The starting design is a 94-residue minibinder that sits against a putative gamma-glutamylcyclotransferase from Pseudomonadota.

Target: MRFFFYGTLLDPDVTALVLGRRMAPGMFQRAILPGHARWRVQGGSYPIVVPDARAEVVGAVVSGLSQRDIERLARYEGPGYRIAPLKVKLGGVTTVVSVFEPVKSRLQPSRDVWDLHQWQLQAKRAFISRVRAALSAPPAYSRP

Starting binder: MRSYRSFQKGDSHLPIDSDGLRLAQEANELGEEAIERFDGDVAEAKRRFNRQVERLIREYAARNPAEAAEAFARYLRRMRREIFALLEERARAR

A binder loop pairs its backbone with target Ile83 through Leu14. Helix 1 rests on target Met1, Gln67 and Ile70, while helix 3 covers the strands carrying target Pro85, Lys87 and Val96.

Every structure and outcome here is computed, with nothing measured in a lab. Mutations are always in the binder, and each variant is compared with the parent, the best design so far.

## Position 78

Changing Arg78 to Pro puts the variant far behind in the prediction. The arginine lies against target Pro85 and pairs with target Glu101, but the variant cannot be placed reliably. Proline lacks a backbone amide hydrogen and probably disrupts helix 3.

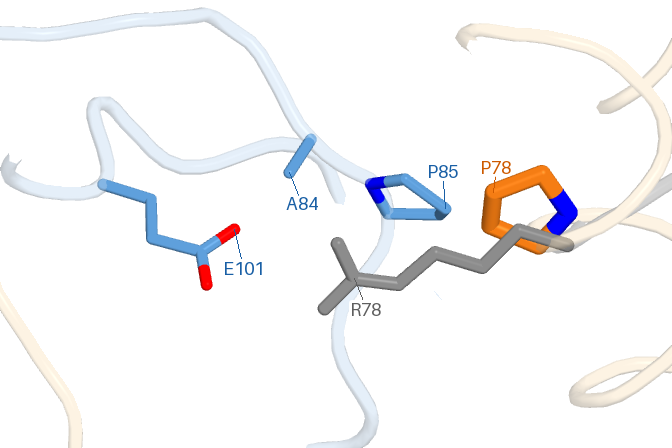
Arg78 to Pro, overlaid on the parent's pose, with the old side chain gray, the new orange, and target Ala84, Pro85 and Glu101 blue. These views use one predicted model apiece and draw its polar contacts as dashes; a bond that most other predictions lack is treated as absent in the text.

## Position 82

Glu82 to Phe, in helix 3, is expected to help and is carried forward. The ring gives up a salt bridge to target Lys87 but spreads across target Pro85, Leu86, Lys87 and Val96, suggesting that this patch prefers nonpolar cover. The binder shifts, its Tyr75 gaining a hydrogen bond to target Ser98 and its Arg78 losing the salt bridge.

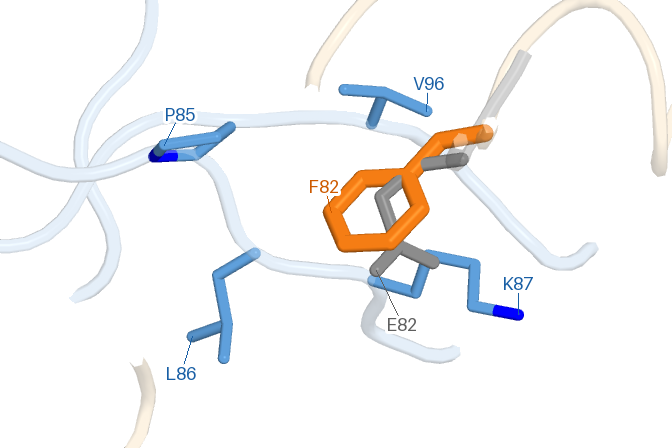
Glu82 to Phe beside target Pro85, Leu86, Lys87 and Val96.

## Position 32

Glu32 to Asp, in helix 1, comes out level, so the parent stays. The shorter acid still pairs with target Arg2, though the binder moves and its Ile16 leaves target Ala74.

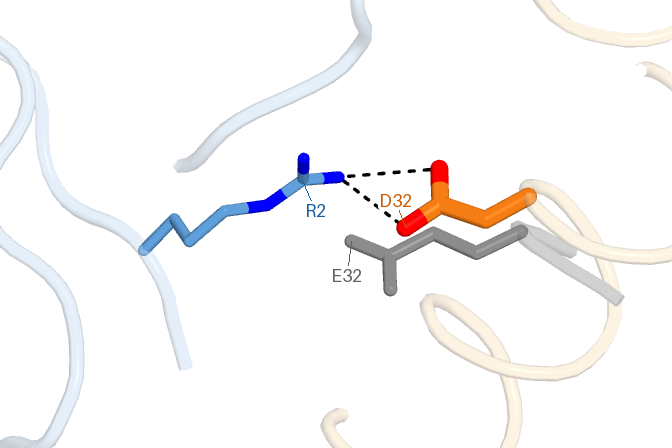
Glu32 to Asp with target Arg2.

## Position 8

In the loop, Gln8 to Ala makes no clear difference and is dropped. Glutamine's packing and hydrogen bond with target Pro85 give way to a backbone hydrogen bond to target Glu101, perhaps an even trade.

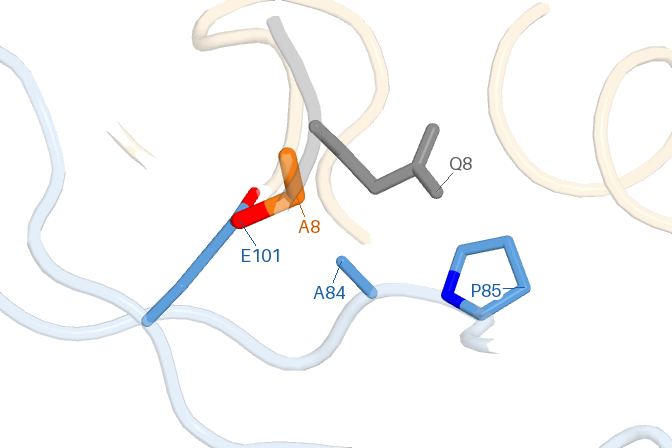
Gln8 to Ala near target Ala84, Pro85 and Glu101.

## Position 28

Asn28 to Ser, in helix 1, comes out ahead in the prediction and joins the parent. Asparagine grazes target Met1 and Ser98, and serine only Met1. These faint contacts don't explain the gain.

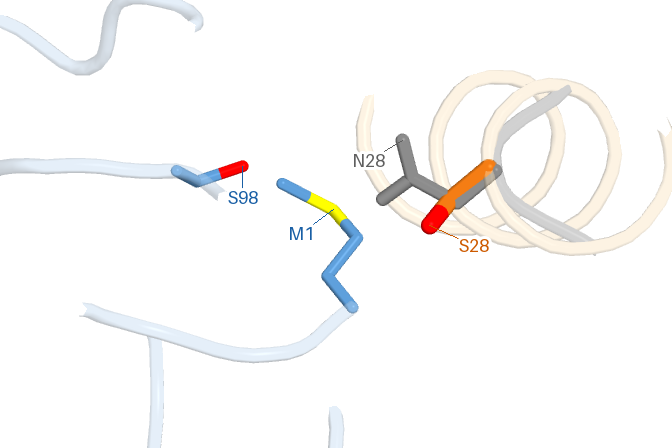
Asn28 to Ser with target Met1 and Ser98.

## Position 86

Leu86 to Tyr, in helix 3, is expected to hurt badly, so leucine stays. Both side chains meet target Thr94, tyrosine adds target Val93, and binder His13 gains a hydrogen bond to target Glu101. The ring may be too bulky, but the contacts leave the loss unexplained.

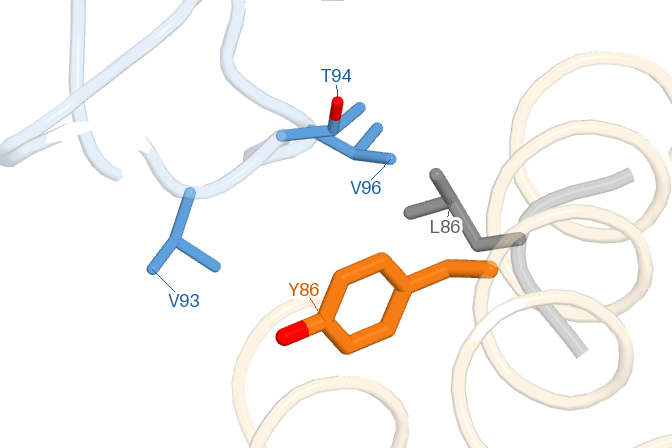
Leu86 to Tyr beside target Val93, Thr94 and Val96.

## Positions 5 and 8

Arg5 to Gly with Gln8 to Ser leaves the prediction about even, and neither loop mutation is kept. Position 5 only skims the target either way. Serine replaces the hydrogen bond to target Pro85 with a backbone one to target Glu101, as alanine does.

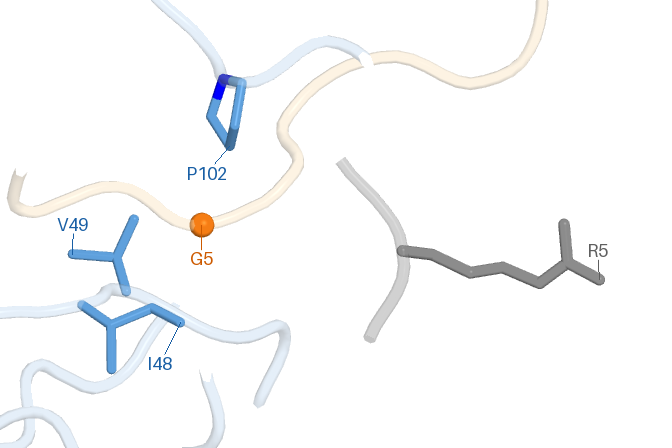
Arg5 to Gly near target Ile48, Val49 and Pro102, with the parent overlaid on the new pose.

## Positions 77 and 85

Together, Arg77 to Leu and Ala85 to Glu in helix 3 come out ahead in the prediction and are retained. Position 77 makes no lasting contact before or after. In a shifted pose, Glu85 forms a salt bridge that alanine cannot, with target Lys87. That pairing plausibly contributes, though neither mutation is tested alone.

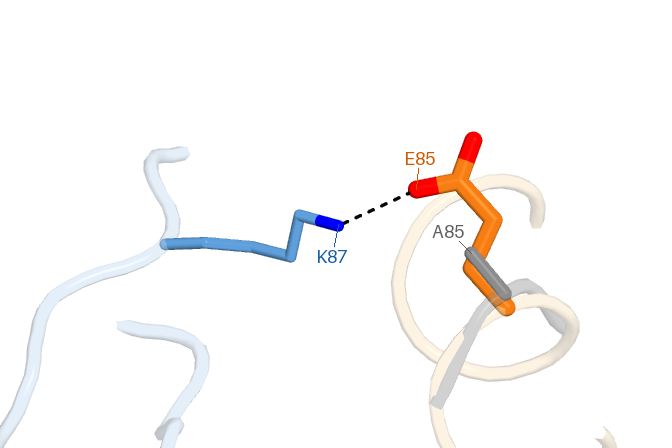
Ala85 to Glu with target Lys87.

## Positions 12, 24, 25 and 29

This variant combines Ser12 to Pro in the loop with Ala24 to Gly, Gln25 to Met and Glu29 to Ala in helix 1. The set is expected to help and becomes the parent.

Met25 loses glutamine's hydrogen bond to target Met1 but extends its packing from there to target Ser66, Gln67 and Ile70, where a flexible nonpolar chain may fit well. Gly24 loosens contact with target Met1, position 12 stays marginal, and position 29 still has no stable partner. As the binder resettles, its Ser18 backbone bonds to target Gln67 and its Leu86 reaches target Val96. No single mutation can take the credit.

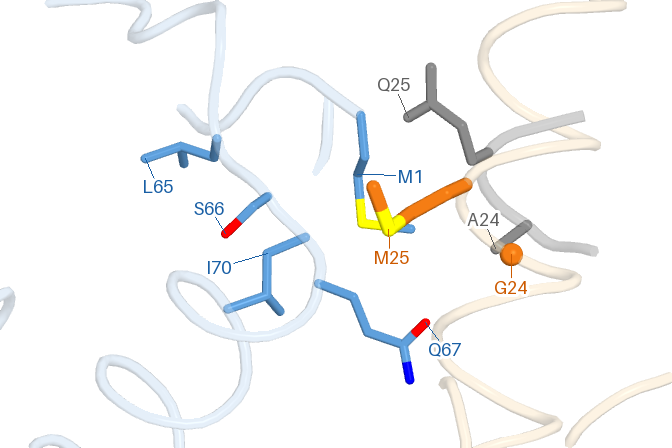
Gln25 to Met and Ala24 to Gly near target Met1, Ser66, Gln67 and Ile70.

## Positions 8 and 11

Gln8 to Thr with Asp11 to Trp comes out level and is set aside. Threonine picks up a glancing contact with target Arg82 while tryptophan loses one, so both loop positions look peripheral.

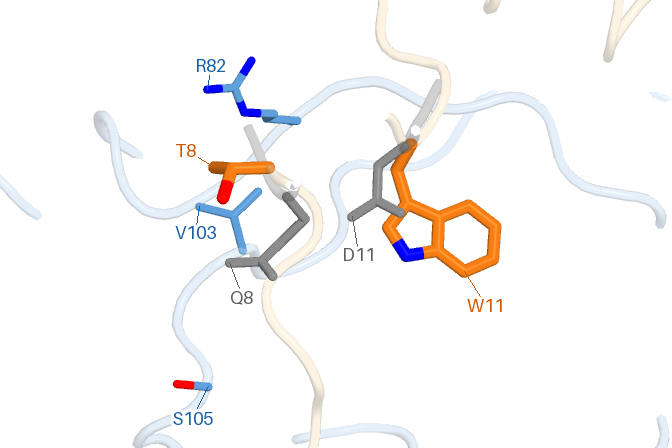
Asp11 to Trp and Gln8 to Thr with target Arg82, Val103 and Ser105.

## Arginine at position 75

Tyr75 to Arg, in helix 3, roughly ties with the parent, which stays. Arginine keeps target Ile83 but loses target Ala84, Pro85 and Ser98. The binder shifts, breaking its Leu14 backbone pairing, while its Lys9 finds target Tyr46, Tyr76 and Glu77, possibly in compensation.

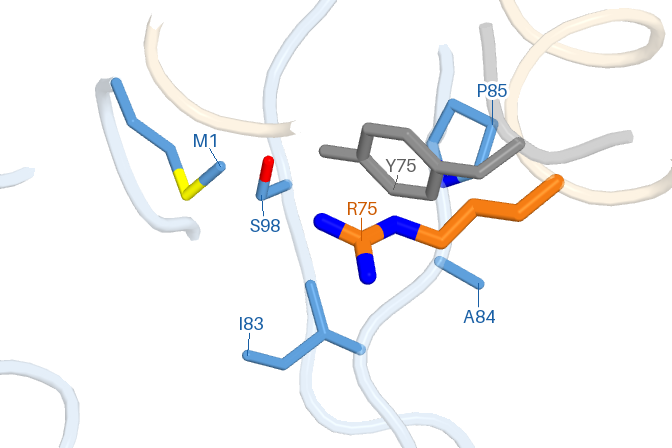
Tyr75 to Arg beside target Ile83, Ala84, Pro85 and Ser98.

## Positions 13, 25, 75 and 86

His13 to Arg, Met25 to Leu, Tyr75 to Arg and Leu86 to Ile together come out even and are not kept. On the target, these positions respectively trade Arg82 for Pro139, lose Ser66, keep only Ile83, and trade Val96 for Thr95. Binder Leu14 lets go in the altered pose, perhaps offset by binder Phe7 meeting target Gln42, Gly43 and Tyr46.

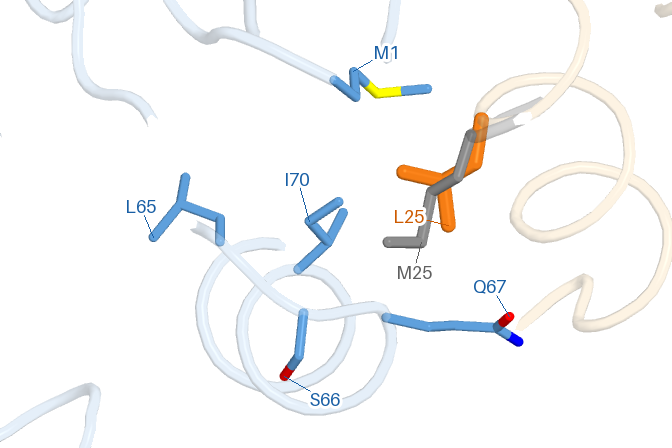
Met25 to Leu near target Met1, Ser66, Gln67 and Ile70.

## Position 18

Ser18 to Asn, in helix 1, is predicted to be neutral, so serine remains. Both hydrogen-bond to target Gln67, serine through its backbone, so the amide seems to add little.

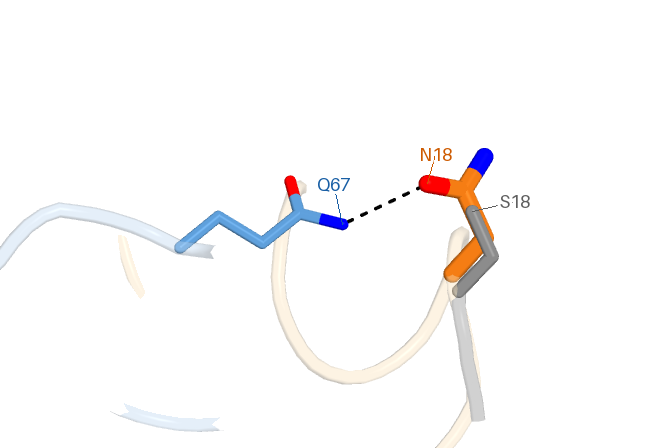
Ser18 to Asn with target Gln67.

## Positions 2 and 78

With Arg2 to Lys and Arg78 to Ala, the prediction holds steady and the parent stands. Loop position 2 gains only a brush with target Pro51 as the pose moves, and Ala78 nearly loses target Pro85. Tolerance of helix-friendly alanine suggests that proline's problem here is the backbone.

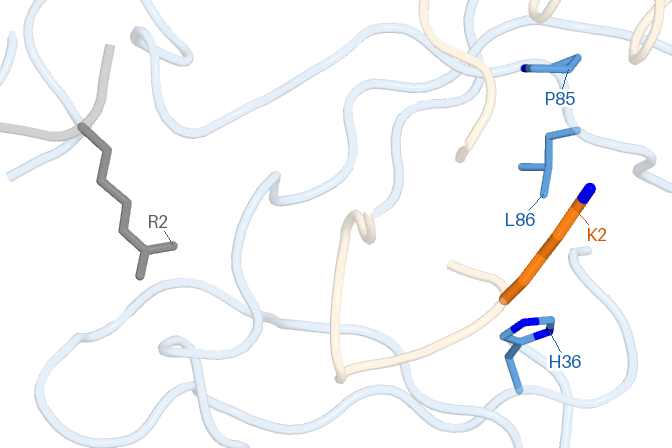
Arg2 to Lys with target His36, Pro85 and Leu86, the parent overlaid on the new pose.

## Position 12

Pro12 to Val comes out level and is left out. Either loop residue lightly touches target Ile83 and Ala84. Binder Phe7 gains target Leu33, Val49 and Leu86, which may balance binder Leu14 leaving target Met1.

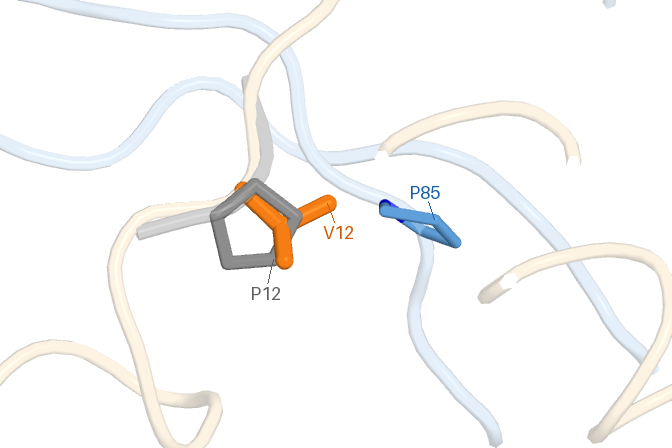
Pro12 to Val near target Pro85.

## Leucine at position 75

Tyr75 to Leu falls behind in the prediction and is discarded. Leucine holds target Ala84 and Pro85 but loses target Ile83 and Ser98, and binder Leu14 shifts off target Met1. Arginine also forfeits the Ser98 hydrogen bond, so the difference may be that leucine brings no compensating contacts.

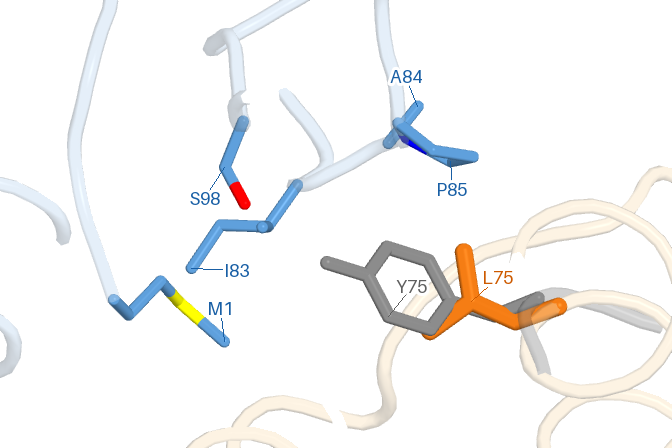
Tyr75 to Leu beside target Met1, Ile83, Ala84, Pro85 and Ser98.

## Positions 14, 21, 25 and 82

Leu14 to Lys, Leu21 to Phe, Met25 to Arg and Phe82 to Trp are together expected to hurt severely, and the parent stays. The original residues cover target Met1, Ile70, Ile83 and Val96 from the loop and helices 1 and 3. No reliable pose emerges for the variant. Added charge or bulk probably spoils the packing, but the blame cannot be assigned.

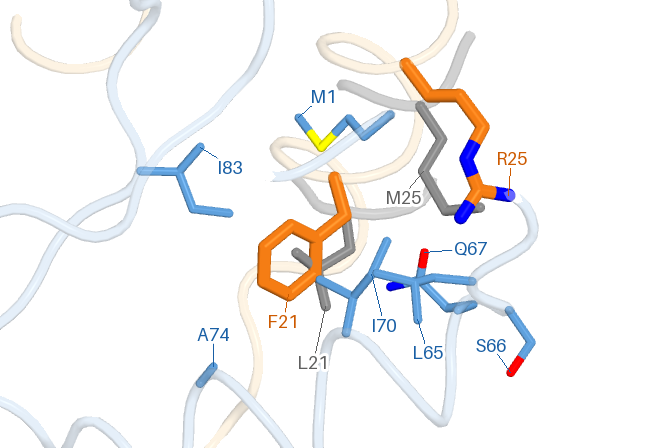
Leu21 to Phe and Met25 to Arg with target Met1, Gln67, Ile70 and Ala74.

## What the target wants

The best design carries Ser12 to Pro, Ala24 to Gly, Gln25 to Met, Asn28 to Ser, Glu29 to Ala, Arg77 to Leu, Glu82 to Phe and Ala85 to Glu. It comes out far ahead of the start, with a confidently predicted interface.

Its sequence: MRSYRSFQKGDPHLPIDSDGLRLGMEASALGEEAIERFDGDVAEAKRRFNRQVERLIREYAARNPAEAAEAFARYLLRMRRFIFELLEERARAR

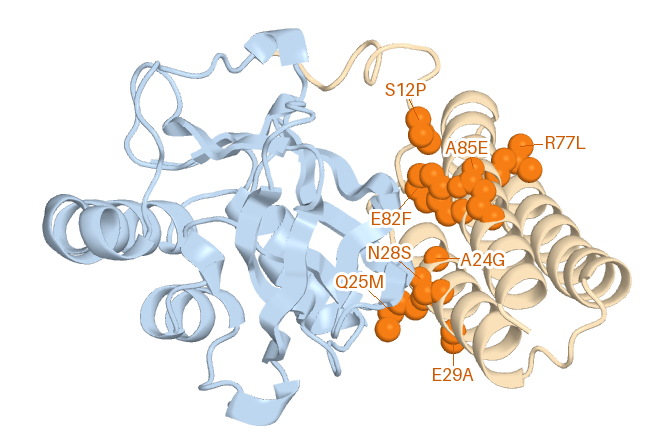
The final complex, with the target pale blue, the binder pale orange and its changed side chains as orange spheres.

The predictions favor nonpolar cover: binder Leu14 and Ile16 on target Ile83, binder Leu21 and Met25 around target Ile70, and binder Phe82, Ile83 and Leu86 over target Val96. The aromatic ring at 82 and the small serine at 28 each have support from a single mutation, and tyrosine is preferred to leucine at 75. The favored design also places acids at 32 and 85, opposite target Arg2 and Lys87.

The predictions argue against proline at 78, tyrosine at 86, and loading the nonpolar contacts with charge and bulk together.